# Substitutions in a minibinder against HypA

The site on the bacterial hydrogenase maturation factor HypA poses a problem of mixed chemistry. It consists mostly of loops, where hydrophobic and aromatic side chains lie among acidic and basic ones. A binder has to cover the greasy surface while leaving nearby charges either paired or open to water.

Target sequence: MHEVSIAQGILDIITANAREHGFRRVNSVSLRIGRASGVVVEALRFAFEIVRKDTIADNADLLIEEVPLGGVCLDCKNNFTTERDYILECPLCGSVSFKITQGRELEIIELDVEEEYEGKGCNKNPGGK

Starting minibinder, 90 residues: DRYAAIIREAKAAVASPKAKEVIDDFFAMLERGGGPYEVELEIEENEDPDAPPLTVDMQRDGPNGLVLTIQARREDGIPVILTFRARRLQ

Structure prediction before any mutation:
């Protein structure tokens, strides 16, 4: 499944970051996903829920910013965006000479992490006072 | 209809309504562009089983040419790449 492979890749990056920086638990993962990336956001959420089990991201919230497809026209020089998943021509002047500048992202933009001891044990009240 | 046969061939190669919509939009764009265009279609299987469900790329090919590339899925789920090469006559 395409989204499962993406979710595993995200987890691999998180794990590498944890090893490098020493954090032990992730509270949230913030992603930037372009609407023209080919990623089905709801499928990715489901896949991440499966692959994150028993990892430092086991309870992490997955926060997703979707980025609309957009670009710059090489003829009229204007920037543009679209609500569609594809673009065939500049929506302002009709030119096919344009450069896509956004909407294909698949990036981790932030990890919210805990530096506390990993693997919270059962909290028992201290015996005796 | 000048493009009816190539549109039928292209639509038969893809399962997704969105991919079919891209095909319709492309030929509508060619009709608006004054034409006529000579259009060639190439269909290839994509070897990447993890290919996204749809990608669309439009580029100019010289002063009179356009290339539309659609990566989509066939009815049996196999990824395919459709390449339309359009050249304005005159």
């Amino acid at each position: 499944m395409h989204e499962v492979s993406i979710a595993q890749g995200i987890l691999d990056i998180i794990t590498a970051n944890a090893r490098e920086h020493g954090f032990r638990r992730v509270n949230s993962v913030s992603l930037r996903i372009g609407r023209a990336s080919g990623v089905v956001v709801e499928a990715l959420r489901f896949a991440f829920e499966i692959v994150r089990k028993d990892t430092i991201a086991d309870n992490a919230d997955l926060l997703i910013e979707e980025v609309p497809l957009g670009g710059v026209c090489l003829d009229c020089k204007n920037n543009f965006t679209t609500e569609r998943d594809y673009i065939l021509e500049c929506p302002l002047c009709g030119s096919v000479s344009f450069k896509i500048t956004q909407g294909r992202e698949l990036e981790i933009i932030e990890l919210d992490v805990e530096e506390e001891y990993e693997g919270k044990g059962c909290n028992k009240n201290p015996g005796g006072k | 209809d000048r493009y009816a046969a190539i549109i039928r061939e292209a639509k038969a190669a893809v399962a997704s309504p969105k991919a079919k919509e891209v095909i319709d939009d492309f030929f509508a764009m060619l009709e608006r562009g004054g034409g006529p265009y000579e259009v060639e279609l190439e269909i290839e299987e994509n070897e990447d089983p993890d290919a996204p469900p749809l990608t669309v790329d439009m580029q100019r090919d010289g002063p009179n040419g356009l290339v539309l590339t659609i990566q989509a899925r066939r009815e049996d789920g196999i990824p395919v790449i459709l390449t339309f090469r359009a050249r304005r006559l005159q």

All structures and effects on binding were computed rather than measured. Each step altered the parent, meaning the best binder up to that point.

## Step 1: Arg32 to Asn and Arg60 to Ile

Binder Arg32, on helix 2, formed a salt bridge with target Glu89. Binder Arg60, on strand 2, lay against target Val96 and hydrogen-bonded to target Ser97. Changing them to Asn and Ile gave a variant predicted to fall far short of the parent, which was retained.

The model could not place this variant reliably on HypA. Losing both arginines' polar interactions may have been responsible, but their contributions could not be separated.

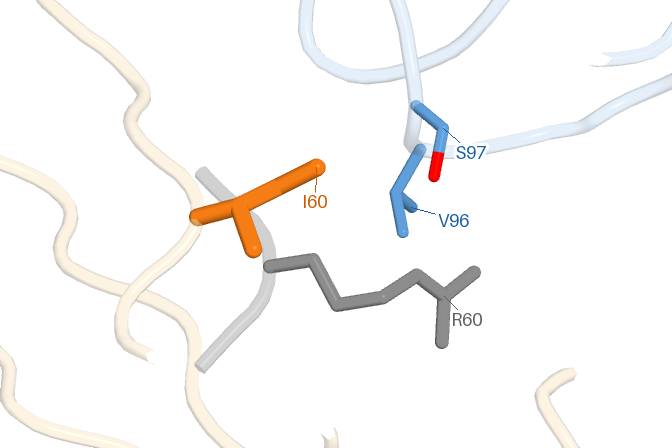
Arg60 to Ile, with the old side chain in gray, the new one in orange, and target Val96 and Ser97 in blue. These views use one predicted model apiece and draw its polar contacts as dashes; the text follows the consensus of the predictions, so the two can differ.

## Step 2: Gln59 to Glu

Binder Gln59, on strand 2, had no lasting contact with HypA. The Gln59 to Glu variant was expected to bind more strongly and became the parent.

The glutamate only grazed target Val96. Elsewhere, binder Asp57 gained a salt bridge with target Arg104 and binder Met58 reached target Val96, while binder Met29 left target Leu88. Any benefit was probably indirect, arising through the neighbors on the strand.

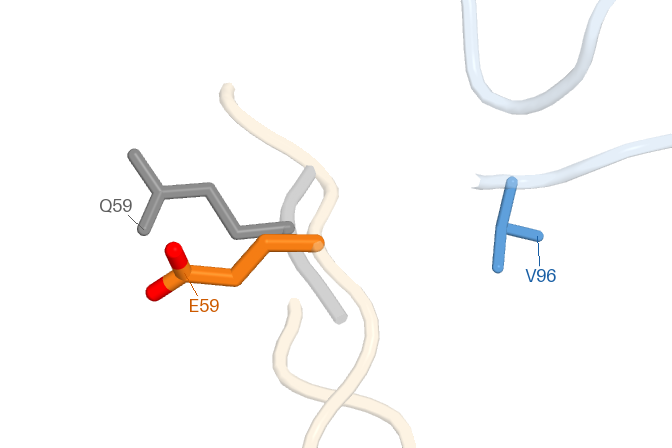
Gln59 to Glu, shown with target Val96.

## Step 3: Gly33 to Arg and Leu66 to Met

Binder Gly33, on helix 2, made no consistent contact, and binder Leu66, on strand 3, rested on target Val96. With Arg and Met in their places, the binder ended up with better predicted binding, and both were carried forward.

Arg33 formed a salt bridge with target Glu89 and a hydrogen bond to the backbone of target Gly94, while Met66 stayed on target Val96. Binder Met29 regained target Leu88, and binder Arg60 traded its hydrogen bond to target Ser97 for packing. The new arginine's polar contacts offered a plausible explanation, though neither substitution was tried alone.

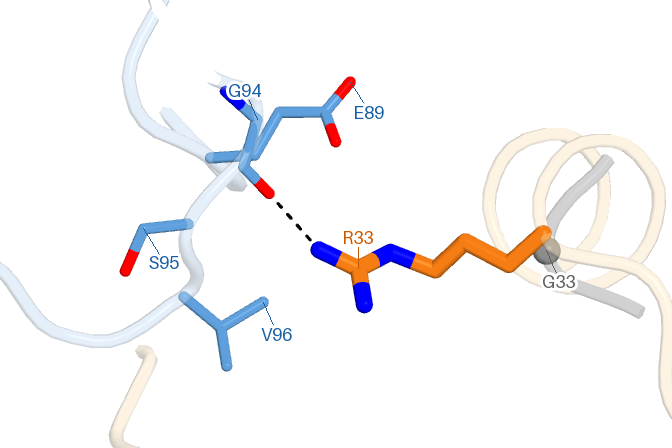
Gly33 to Arg, shown with target Glu89, Gly94, Ser95 and Val96.

## Step 4: Thr55 to Arg

Binder Thr55, on strand 2, just brushed target Arg104. According to the model, Thr55 to Arg likely enhanced binding, and it joined the parent.

The new side chain packed against target Arg104, bringing like charges close. Arginines can stack their flat guanidinium groups, and the nearby binder Asp57 may have eased the repulsion.

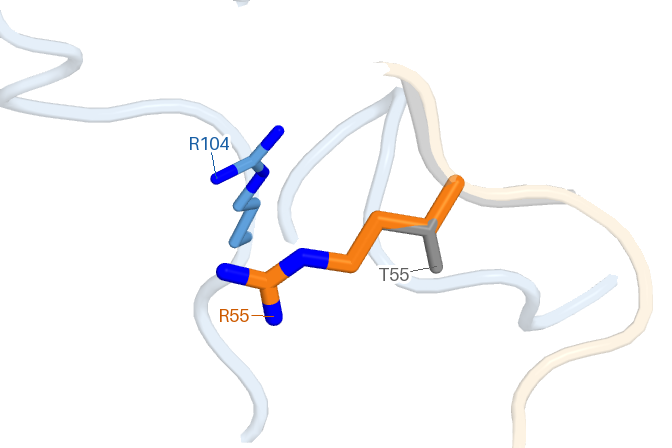
Thr55 to Arg, shown with target Arg104.

## Step 5: Lys18 to Leu

Binder Lys18, on helix 2, formed a salt bridge with target Asp85. Lys18 to Leu matched the parent in predicted binding and was not kept.

Leucine lay against target Asp85 and Tyr86, so added packing may have offset the lost charge pair.

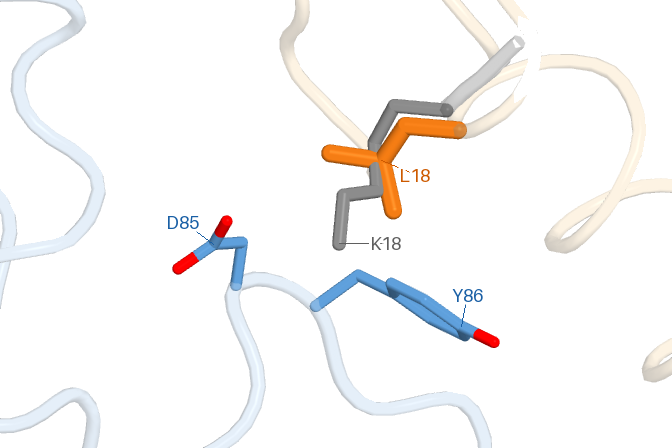
Lys18 to Leu, shown with target Asp85 and Tyr86.

## Step 6: Glu59 to Ala and Arg60 to Lys

Binder Glu59 skimmed target Val96, while binder Arg60 by now paired with target Asp75 and leaned on target Ser97. The variant with Ala59 and Lys60 was expected to bind about as strongly, so the parent stood.

Alanine kept the glancing contact. Lysine packed against target Val96 and Ser97 without the salt bridge, suggesting that neither that bridge nor the acid at binder position 59 was essential here.

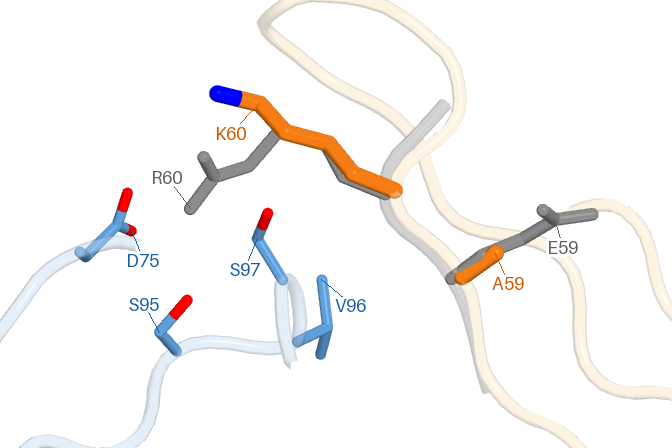
Arg60 to Lys and Glu59 to Ala, shown with target Asp75, Val96 and Ser97.

## Step 7: Arg60 to Lys

Binder Arg60, the partner of target Asp75 and Ser97, was next changed alone. With Arg60 to Lys, modelled binding ended up about where it had been, and arginine stayed.

Lysine again settled on target Val96 and Ser97. Its long, flexible chain apparently served about as well without pairing with target Asp75.

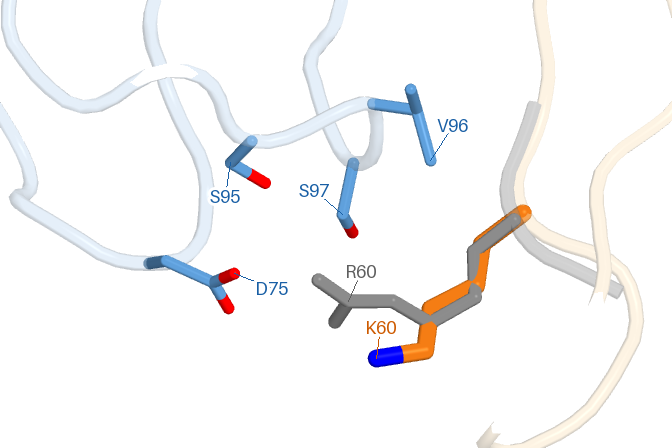
Arg60 to Lys, shown with target Asp75, Ser95, Val96 and Ser97.

## Step 8: Met58 to Glu

Binder Met58, on strand 2, nestled against target Leu88, Val96 and Phe98. The model indicated that Met58 to Glu likely diminished binding, and it was dropped.

Glutamate still reached target Leu88 and Val96 but lost target Phe98. A carboxylate in this hydrophobic patch probably gave up water without finding a compensating partner.

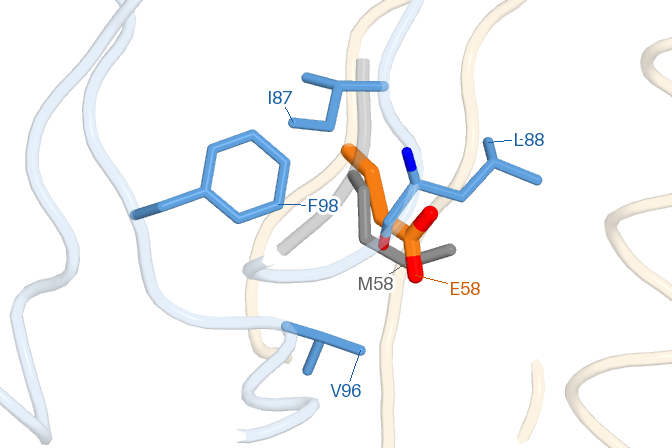
Met58 to Glu, shown with target Ile87, Leu88, Val96 and Phe98.

## Step 9: Arg32 to Gln

Binder Arg32 formed a salt bridge with target Glu89. Arg32 to Gln was computed to perform on a level with the parent and was not adopted.

Glutamine made no persistent contact with HypA. Binder Arg33 also paired with target Glu89, which may have made Arg32 dispensable.

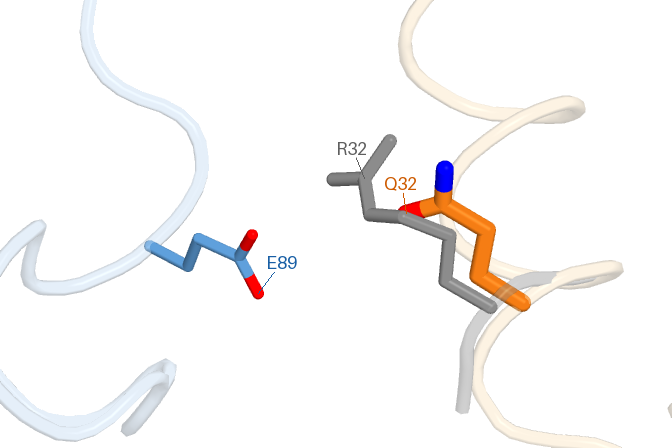
Arg32 to Gln, shown with target Glu89.

## Step 10: Arg33 to Val and Arg60 to Phe

Binder Arg33 engaged target Glu89 and Gly94, and binder Arg60 engaged target Asp75 and Ser97. The variant with Val33 and Phe60 was predicted to bind far less strongly and was set aside.

Valine scarcely reached target Gly94 and Val96, while phenylalanine lay against target Val96, Ser97 and Phe98. Binder Asp50 gained a backbone hydrogen bond to target His2, but binder Glu21, Met29 and Pro53 lost their respective contacts with target Tyr86, Leu88 and Gly38. Removing the arginines' polar links may have shifted the whole binder, though neither substitution could be blamed alone.

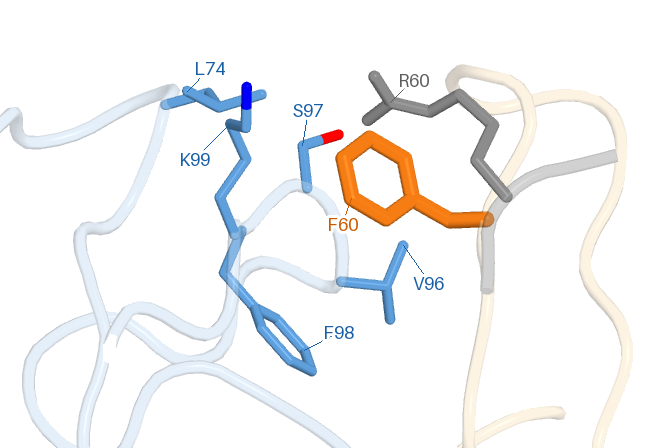
Arg60 to Phe, with the old binder laid onto the new pose, shown with target Val96, Ser97 and Phe98.

## Step 11: Met29 to Leu

Binder Met29, on helix 2, sat against target Leu88 and Glu89. As for Met29 to Leu, predicted binding came out much as before, and methionine remained.

Leucine touched the same residues, suggesting that another hydrophobic side chain of similar size could fill the role.

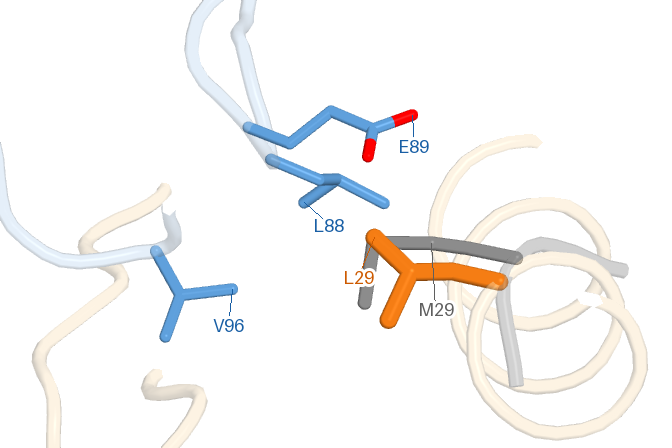
Met29 to Leu, shown with target Leu88, Glu89 and Val96.

## Step 12: Val22 to Glu

Binder Val22, on helix 2, rested on target Tyr86. By the model's account, Val22 to Glu likely weakened binding greatly, and valine was retained.

Glutamate still lay against the tyrosine, but binder Glu21 lost its hydrogen bond to that residue. The new charge was probably costly to bury against the ring, and it may have repelled binder Glu21 and Asp25.

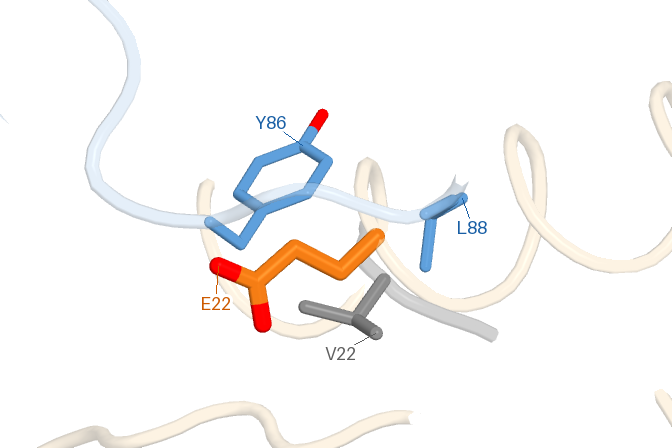
Val22 to Glu, shown with target Tyr86 and Leu88.

## Step 13: Asp57 to Tyr and Met58 to Ile

On strand 2, binder Asp57 paired with target Arg104, and binder Met58 covered target Leu88, Val96 and Phe98. Changing them to Tyr and Ile gave a variant predicted to underperform the parent, so neither was kept.

Tyrosine only grazed target Arg104, isoleucine kept the hydrophobic partners, and binder Arg60 came off target Ser97. The lost salt bridge was a likely cause, although a poorer fit of the branched isoleucine could not be excluded.

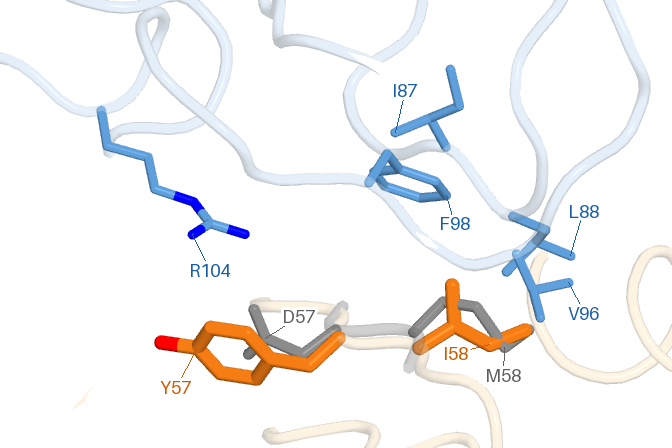
Met58 to Ile and Asp57 to Tyr, shown with target Leu88, Val96, Phe98 and Arg104.

## Step 14: Lys18 to Leu and Arg60 to Asp

Binder Lys18 paired with target Asp85, and binder Arg60 contacted target Asp75 and Ser97. The variant with Leu18 and Asp60 was expected to bind about as strongly, leaving the parent unchanged.

Leucine again covered target Asp85 and Tyr86, and aspartate stayed against target Ser97. Tolerance of this charge reversal suggested that binder position 60 did not need a positive charge, at least alongside Leu18.

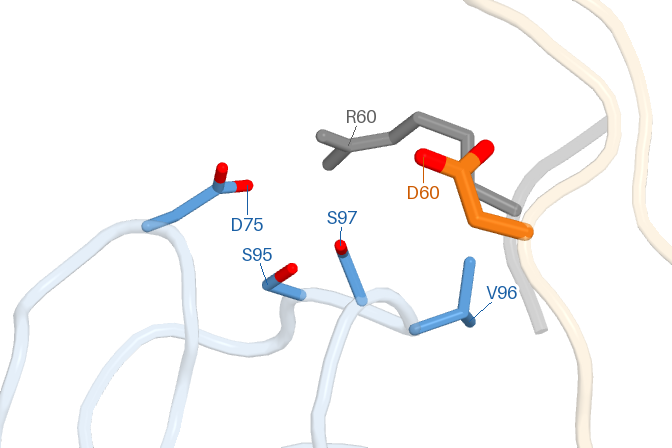
Arg60 to Asp, shown with target Asp75, Ser95, Val96 and Ser97.

## Step 15: Glu59 to Gln and Asp61 to Glu

On strand 2, binder Glu59 lightly touched target Val96, and binder Asp61 had no regular partner on HypA. With Gln59 and Glu61, computed binding ended up about the same, and the pair was not carried forward.

The contacts at both positions were unchanged. They did not explain why restoring glutamine cost nothing evident here when replacing it had helped in step 2.

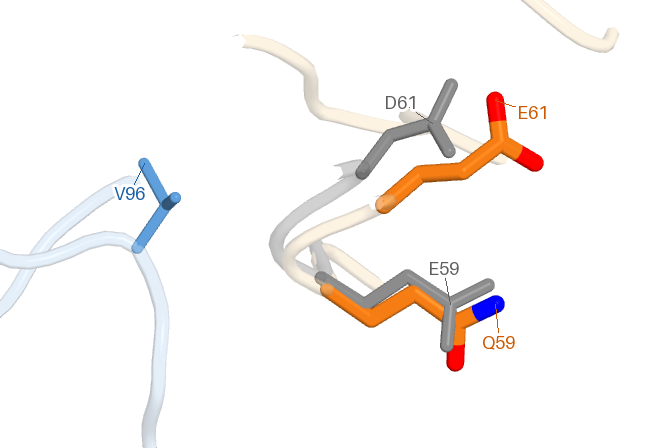
Glu59 to Gln and Asp61 to Glu, shown with target Val96.

## Step 16: Met29 to Lys and Val56 to Trp

Binder Met29 lay against target Leu88 and Glu89. Binder Val56, on strand 2, touched target Tyr86 and made a backbone hydrogen bond to target Arg104. From what the model showed, Met29 to Lys with Val56 to Trp likely diminished binding, and the parent stood.

Lysine formed a salt bridge with target Glu89 but left target Leu88. Tryptophan kept valine's contacts and added target Leu69, Ile87 and Ile100, plus a hydrogen bond to the backbone of target Asp85. Binder Val22 gained target Leu88, while binder Arg60 lost target Ser97. Crowding by the indole, or a charge beside the hydrophobic patch, may have outweighed the added contacts.

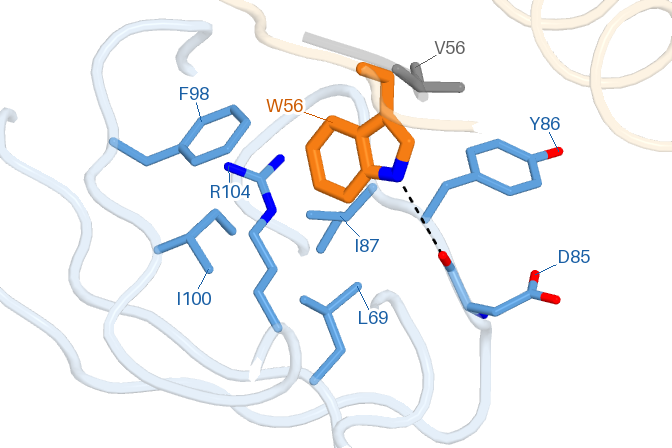
Val56 to Trp, shown with target Leu69, Asp85, Tyr86, Ile87, Ile100 and Arg104.

## Step 17: Arg32 to Asn

Binder Arg32 shared target Glu89 with binder Arg33. Arg32 to Asn was predicted to match the parent and was not adopted.

Asparagine made no stable contact, and Arg33 presumably compensated. This did not pin the result of step 1 on Arg60 to Ile, because that earlier parent lacked Arg33.

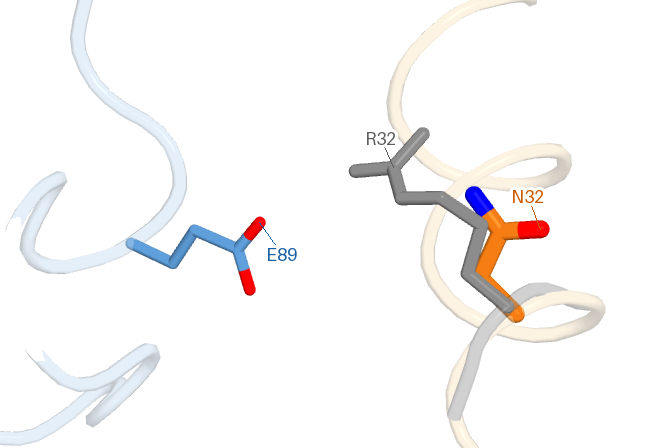
Arg32 to Asn, shown with target Glu89.

## The resulting design

The best design overall was the parent from step 4, carrying Gly33 to Arg, Thr55 to Arg, Gln59 to Glu and Leu66 to Met. It was predicted to bind far better than the start, with a confidently modelled interface.

Final sequence: DRYAAIIREAKAAVASPKAKEVIDDFFAMLERRGGPYEVELEIEENEDPDAPPLRVDMERDGPNGMVLTIQARREDGIPVILTFRARRLQ

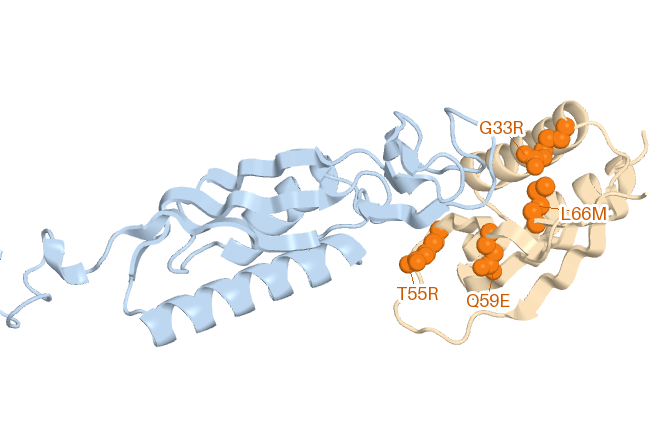
The whole final complex, with HypA in pale blue, the binder in pale orange, and side chains that differ from the start as orange spheres.

## What HypA wants from a binder

The predictions favored a hydrophobic center: binder Val22 and Val56 on target Tyr86, binder Met58 across target Leu88, Val96 and Phe98, and binder Met66 on target Val96. Either Met or Leu suited binder position 29.

Around that center they favored polar partners. Binder Glu21 and Asp25 engaged target Arg84 and Tyr86, although neither was varied. Binder Arg33 held target Glu89 and Gly94, and binder Arg55 and Asp57 met target Arg104. With those in place, binder positions 18, 32, 59 and 61 tolerated the changes tried, and position 60 accepted Lys or, alongside Leu18, Asp.

The predictions most clearly disfavored an acid at binder position 58 and especially at 22. On the weaker evidence of paired substitutions, they also argued against hydrophobic residues at binder positions 33 and 60, losing the acid at 57, and combining Lys29 with a bulky Trp56.